Side chain swaps in a nanobody against a DUF5615 protein

The target is a bacterial DUF5615 domain-containing protein, modelled with this sequence: MRFLADMGISPYTVRFLREQGYDAVHLRELKGQLLTDASILELARTERRILLTHDLDFGELMAASGARLPTVIVFRLRNMRPENVNRYLMGIIDRFGDQLRAGAMVSVTEAQVRIRSLPLSS

The starting nanobody, numbered sequentially along its chain, is: QVQLVESGGGLVQPGGSLRLSCAASGFTVSNHLMTWVRQAPGKGPEWIAVIFKDGSVLRTDSTKGRFTISRDNAKNTLYLQMTSLKPEDTALYYCAKSAILTDDFEYRGPGTQVTVSS

Predicted complex (target, then binder):
């Protein structure tokens, strides 16, 4: 399972994933700070990476495109410190690995984790 | 069938310029993320430049802005404009469809050799 974190996710989360044995890349490492959201999605799909983000706009893009990949995990935690993000992320990986590989849109708050199979209904 | 064929390589003196071409057939280059990759003797593959469907680009730091990726959609062809060439740029250069950070390229060409030497 491979990951791409955009600018809304801490580099410490990428380091954490690497320590867990995952292939994870932060967008800053590619100097992709100015890439459009559409190009970030294209990169994640092409690289077969799960996109980790704080940006709700990716849900609208996935719905509009009808795309089956990439899987996107949107963290909307009140506490976005890396330690808390990492804990929720590991729970999602452990519980939903098959759905993440198949293509899903995942929204994460402290209250709930919502998972929708891709493609999204418009 | 998908094919990528590179050309434009050769022997060039330090400081020289080359334009590499990648002619594609069996798919439309503007519908995919396209990458130039190089592989120097005894080294692993190194991505050089990427062009996205919307025309935005990424460039690797190692070339320090000397190489520019572009495409001609009417000719279904990808280009790499290389300037201020250095001996360390000596490598096999190839284009790839839909890959950057892994050596799991969906499709790649056979490459064109660039040799920078006095």
């Amino acid at each position: 399972m491979r990951f791409l974190a955009d600018m809304g996710i801490s580099p410490y989360t990428v380091r954490f994933l690497r320590e867990q044995g995952y292939d994870a890349v932060h967008l800053r490492e590619l100097k992709g700070q100015l890439l459009t959201d559409a190009s970030i999605l294209e990169l994640a799909r092409t690289e077969r990476r799960i996109l980790l983000t704080h940006d709700l706009d990716f849900g609208e893009l996935m719905a509009a495109s009808g795309a089956r990949l990439p899987t996107v995990i949107v963290f909307r935690l009140r506490n976005m410190r890396p330690e808390n993000v990492n804990r929720y992320l590991m729970g999602i990986i452990d519980r939903f690995g098959d759905q993440l590989r198949a293509g899903a849109m995942v929204s994460v708050t402290e209250a709930q984790v919502r998972i929708r199979s891709l493609p999204l209904s418009s | 069938q998908v094919q990528l064929v590179e050309s434009g390589g050769g022997l060039v003196q330090p400081g020289g310029s080359l334009r590499l071409s990648c002619a594609a057939s069996g798919f439309t280059v503007s519908n995919h993320l396209m990458t130039w990759v190089r592989q120097a003797p005894g080294k692993g593959p190194e991505w050089i430049a990427v062009i996205f469907k919307d025309g935005s680009v990424l460039r690797t730091d190692s070339t320090k802005g000397r190489f520019t990726i572009s495409r001609d959609n009417a000719k279904n062809t990808l280009y790499l404009q290389m300037t201020s060439l250095k001996p360390e740029d000596t490598a096999l250069y190839y284009c790839a469809k839909s890959a950057i950070l892994t050596d799991d390229f969906e499709y790649r060409g056979p490459g064109t050799q660039v040799t920078v030497s006095s």

All structures and binding outcomes here are computational estimates, and none has been measured.

What happens when F52S puts a serine in place of a phenylalanine in the nanobody's CDR2 loop?

Result: The swap is predicted to be strongly deleterious. In the starting design, the F52 ring rests against the target's L35 and its helix residues S39, E42 and L43. Serine is probably too small and polar to cover that surface, and the mutant has no reliably predicted binding position.

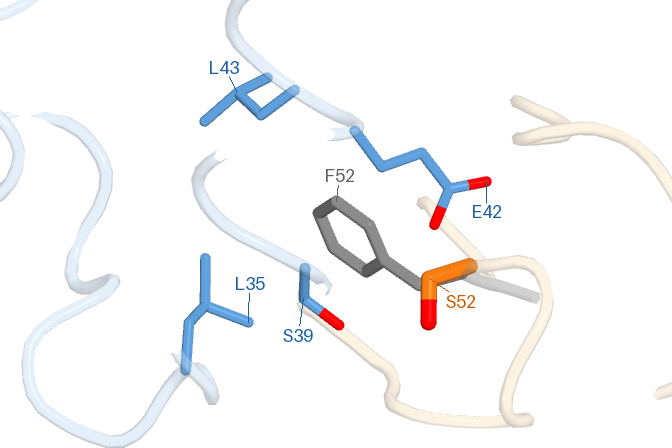
F52S is laid onto the starting pose beside target L35, S39, E42 and L43, with the old side chain gray, the new one orange and target residues blue. Here and below, any dashes link polar atoms that lie close in one sampled model; the text counts only contacts that most of the models share.

How does the starting design respond to L58Y, further along CDR2?

Result: This swap is predicted to be very harmful. The binder's L58 makes a nonpolar contact with target L35. Tyrosine may be too bulky for that spot, although the modelled complex is too uncertain to show where its ring would go.

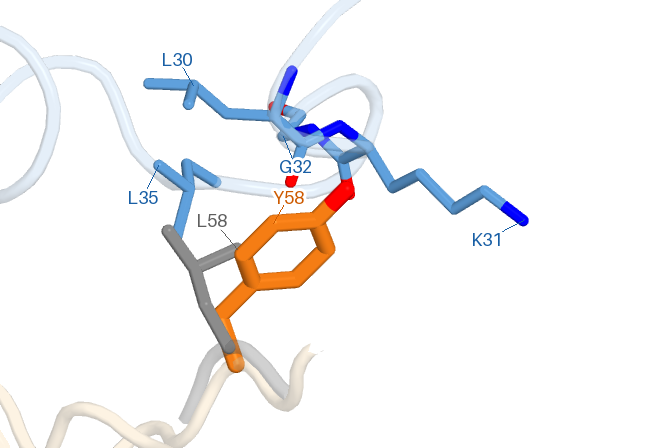
L58Y is overlaid on the starting pose near target L30, K31, G32 and L35.

What does S56Q/I100P do, with one swap in CDR2 and one in CDR3?

Result: The pair is predicted to be beneficial, and this mutant becomes the best design so far. The binder's S56 has a hydrogen bond to target S39. The longer glutamine keeps it, adds hydrogen bonds to the target's T36 side chain and the backbone of L34 and T36, and lies against L35. In CDR3, I100's backbone hydrogen bond to target E47 gives way to a proline ring nestled against L43 and E47. Either swap, or both, could account for the gain.

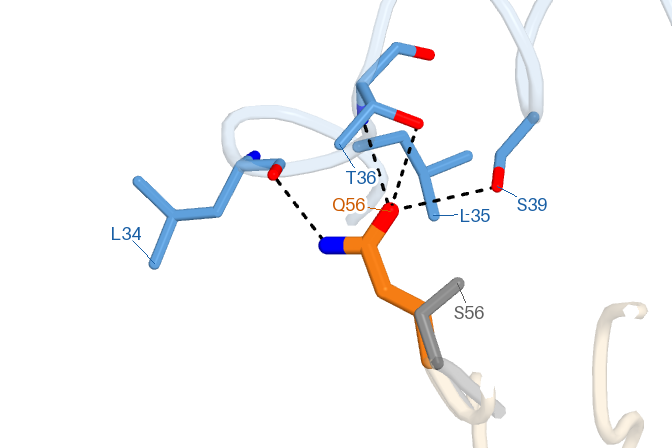
S56Q is shown with target L34, L35, T36 and S39.

With those swaps carried forward, how does S98D/L101F in CDR3 fare?

Result: It is predicted to be deleterious. The binder's S98 only grazes target T46, while aspartate brings a negative charge near target E42, which likely repels it. At binder position 101, leucine touches target V25, L30 and E47, and phenylalanine trades V25 for L43. The binder's L33, W47 and A99 also lose contact with target L43, L30 and T46, respectively. The effects of charge and bulk cannot be separated here.

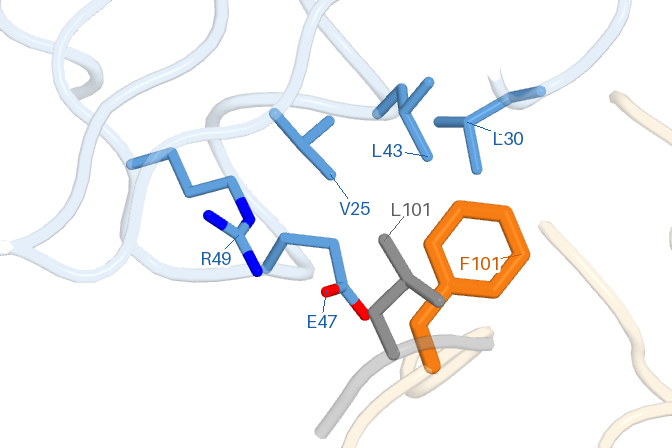
L101F appears among target V25, L30, L43, E47 and R49.

What about V57T in CDR2?

Result: The swap is predicted to be neutral and is not kept. Neither valine nor the similarly shaped threonine makes a lasting contact with the target, which probably explains why the added hydroxyl matters so little.

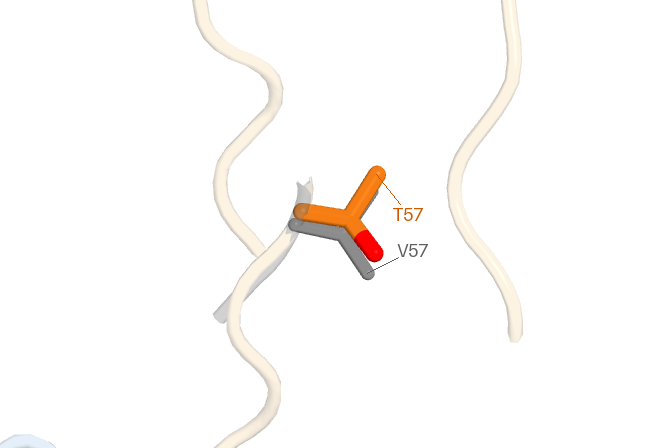
V57T is shown with no target residue near enough to draw.

How does P100N, an asparagine for the CDR3 proline, affect the design?

Result: The effect is predicted to be very harmful. Proline's packing against target L43 and E47 disappears, and asparagine only brushes R45. The whole binder shifts: its A99 gains a backbone hydrogen bond to target R45, but its L33 leaves L43, and its K53 and D54 lose hydrogen bonds to E42 and T36, respectively. This position seems to suit a nonpolar residue, and proline may also steady the loop.

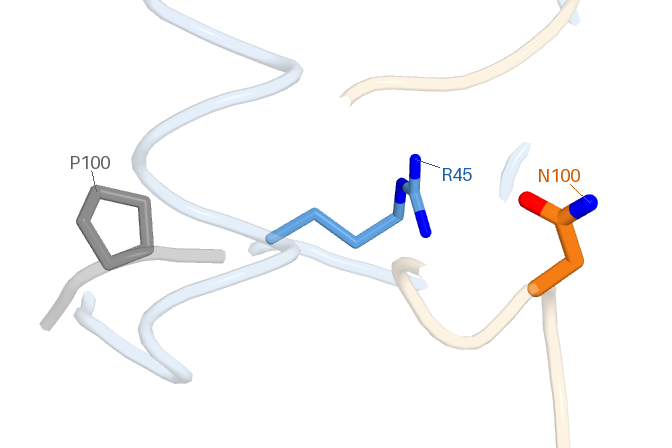
P100N is shown near target R45, with the old binder laid onto the new pose.

What comes of F52I/A99S, spanning CDR2 and CDR3?

Result: This mutant is predicted to be strongly deleterious, and it cannot be placed on the target with confidence. Isoleucine is hydrophobic but lacks the broad ring that F52 lays across target L35, S39, E42 and L43. Serine adds polarity where the binder's A99 meets target T46 and E47. Either change could be responsible.

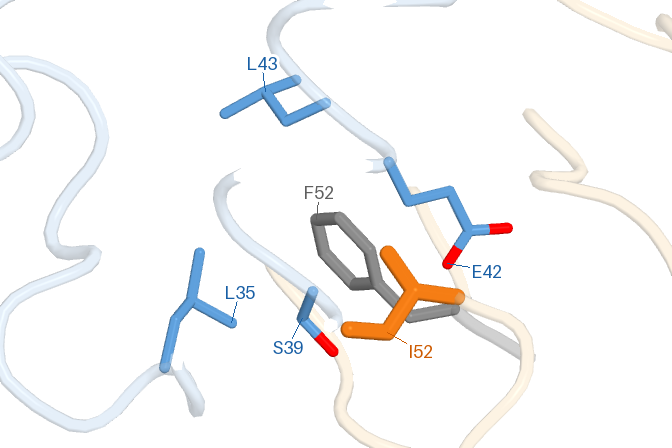
F52I is overlaid on the earlier pose with target L35, S39, E42 and L43.

What if D103L replaces a CDR3 aspartate with leucine?

Result: The swap is predicted to be helpful and joins the best design so far. Neither residue holds a contact with the target, so the effect looks indirect. The neighbouring binder residue T102 now leans on target R2, while the framework's W47 loses touch with target L30. Removing a negative charge may let the loop settle differently, but the contacts do not establish that.

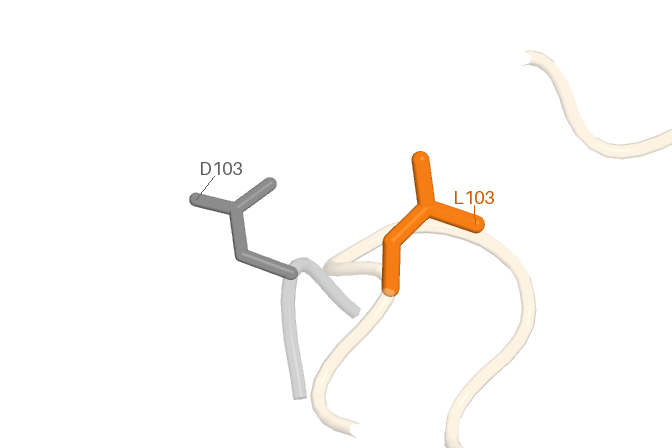
D103L is shown with no target residue in drawing range.

On that background, how does L101Q/T102I in CDR3 perform?

Result: Together the swaps are predicted to be very harmful. Glutamine at binder position 101 keeps the packing and backbone hydrogen bond with target E47 but loses V25 and L30, nonpolar partners that presumably suit leucine better. At binder position 102, isoleucine touches E47 but gives up threonine's backbone hydrogen bond to it, along with the contact to target R2.

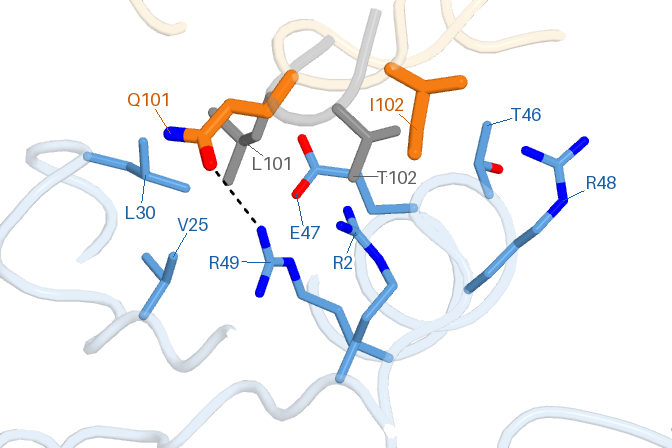
L101Q/T102I is shown with target residues including R2, V25, L30 and E47.

What does a phenylalanine do in CDR2, as L58F?

Result: It is predicted to be strongly deleterious. In the best design so far, L58 sits against target L30 and L35. The ring keeps L30 but leaves L35 for K31 and G32. Over in CDR3, A99 loses target T46 and E47, and L101 loses V25. Taken with L58Y, this suggests that an aromatic ring here is too large for the binder to seat properly.

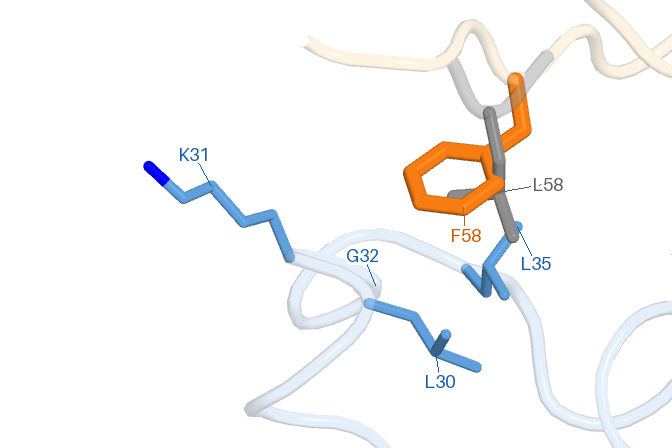
L58F appears beside target L30, K31, G32 and L35.

What follows when S98G puts a glycine in CDR3?

Result: This swap is predicted to be beneficial and is carried forward. Serine and glycine both only skim target T46, so the contacts do not explain the gain. Glycine's backbone freedom may help the loop adopt a favorable shape.

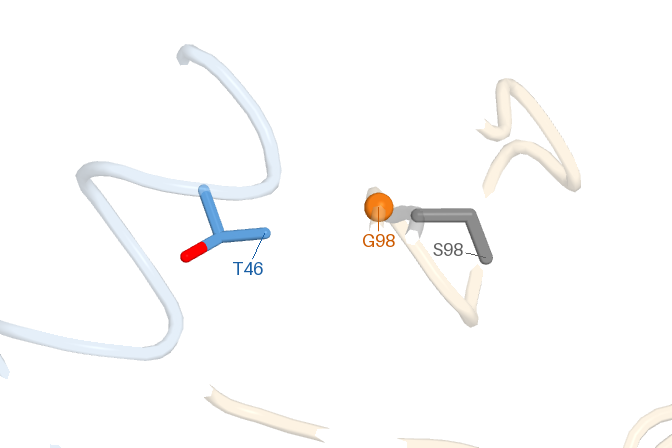
S98G is shown next to target T46.

How does T102L, also in CDR3, compare with this new best design so far?

Result: The swap is predicted to be harmless, with no clear gain, so threonine stays. Leucine preserves the contact with target R2 and the backbone hydrogen bond to E47, and adds packing against E47. The threonine hydroxyl therefore appears dispensable.

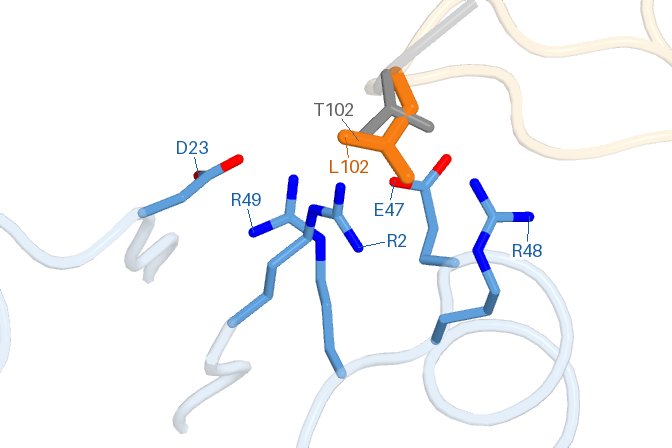
T102L is drawn with target R2, D23, E47, R48 and R49.

What is the effect of L33Y/L101I, in CDR1 and CDR3?

Result: The combination is predicted to be very harmful. Tyrosine at binder position 33 retains leucine's contacts with target E42 and L43 and adds T46. Isoleucine at 101 retains target L30 and E47 but loses V25, perhaps because it branches closer to the backbone. Meanwhile, target E47 gains a hydrogen bond from the binder's T102 and loses its contact with P100. Losing V25 is a plausible cause, but so is tyrosine's bulk.

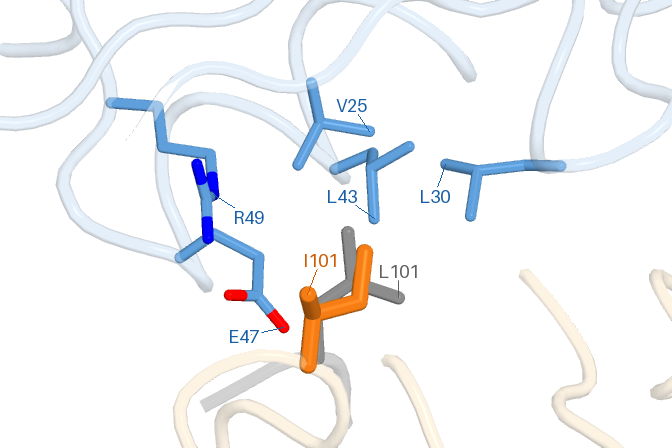
L101I is shown among target V25, L30, L43, E47 and R49.

How about Q56I/A99D, in CDR2 and CDR3?

Result: This pair is predicted to be strongly deleterious, leaving no dependable model of the complex. Isoleucine cannot supply the side chain hydrogen bonds that Q56 makes to target L34, T36 and S39. Aspartate puts a negative charge where A99 meets target T46 and the acidic E47. Both are plausible liabilities.

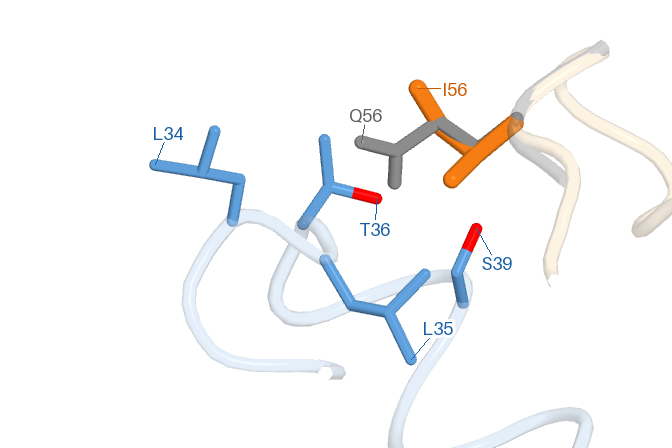
Q56I is laid onto the earlier pose near target L34, L35, T36 and S39.

What does F52Q do in CDR2?

Result: The swap is predicted to be very harmful, and the binder's placement becomes uncertain. Glutamine is longer than serine but offers no comparable substitute for the ring against target L35, S39, E42 and L43. Every mutant at this position is consistent with a need for a broad hydrophobic face.

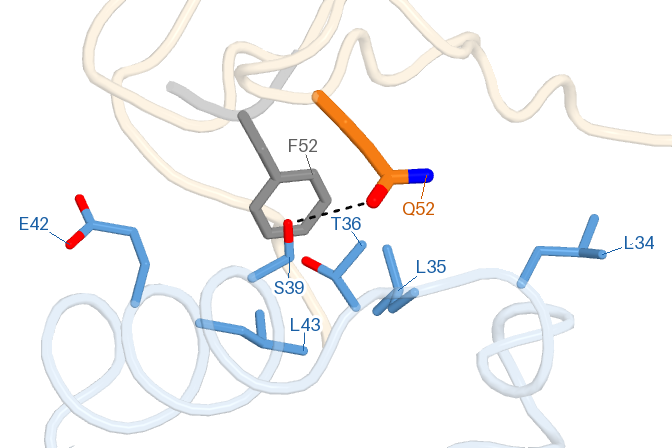
F52Q is shown with target L34, L35, T36, S39, E42 and L43.

How does the design take L33E in CDR1?

Result: Glutamate here is predicted to be strongly deleterious, and no convincing bound arrangement emerges. The binder's L33 rests on target E42 and L43 and makes a backbone hydrogen bond to E42. The swap probably sacrifices nonpolar packing while setting one negative charge against another.

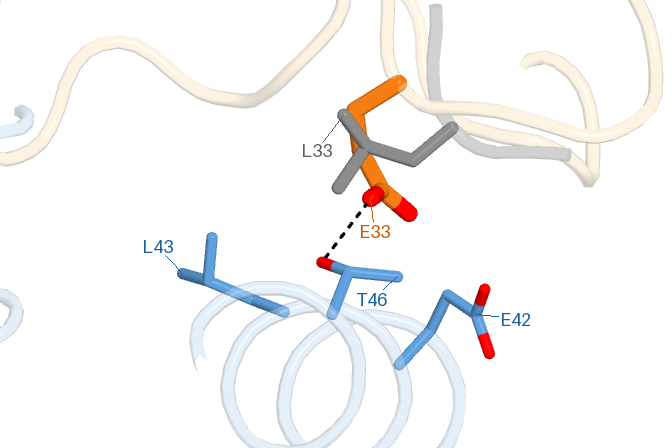
L33E appears with target E42, L43 and T46.

The best design overall carries S56Q/S98G/I100P/D103L and is predicted to bind far better than the start. Its sequence is: QVQLVESGGGLVQPGGSLRLSCAASGFTVSNHLMTWVRQAPGKGPEWIAVIFKDGQVLRTDSTKGRFTISRDNAKNTLYLQMTSLKPEDTALYYCAKGAPLTLDFEYRGPGTQVTVSS

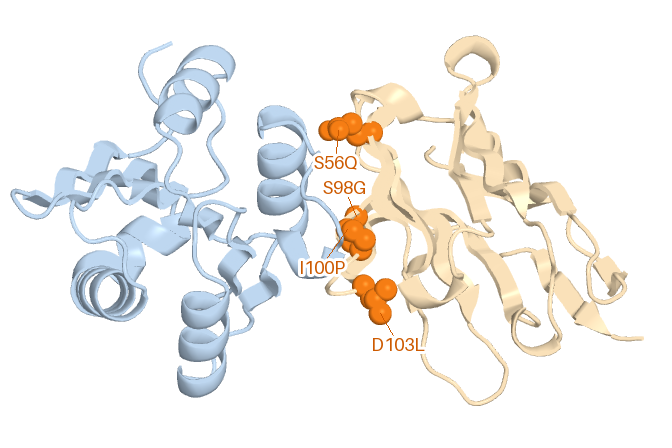
The final complex is shown with the target pale blue, the binder pale orange and the side chains that differ from the start as orange spheres.

The predictions favor a binder that covers the target's V25, L30, L35 and L43 with closely fitting nonpolar side chains. That means phenylalanine at binder position 52 and leucine at 33, 58 and probably 101, though 101 is only ever changed alongside another position. Next to this packing, the binder's D54 and Q56 supply hydrogen bonds to target T36 and S39, its K53 backbone bonds to E42, and its framework D61 forms a salt bridge with K31.

In CDR3, the favored design has glycine at 98, compact alanine and proline at 99 and 100, and backbone hydrogen bonds from 101 and 102 to target E47. Position 102 accepts threonine or leucine, and 103 does better with leucine than aspartate despite making no lasting contact. The predictions argue against aromatic rings at 58, polar replacements at 52 and 100, and acidic side chains near the target's E42 and E47, most clearly at binder position 33.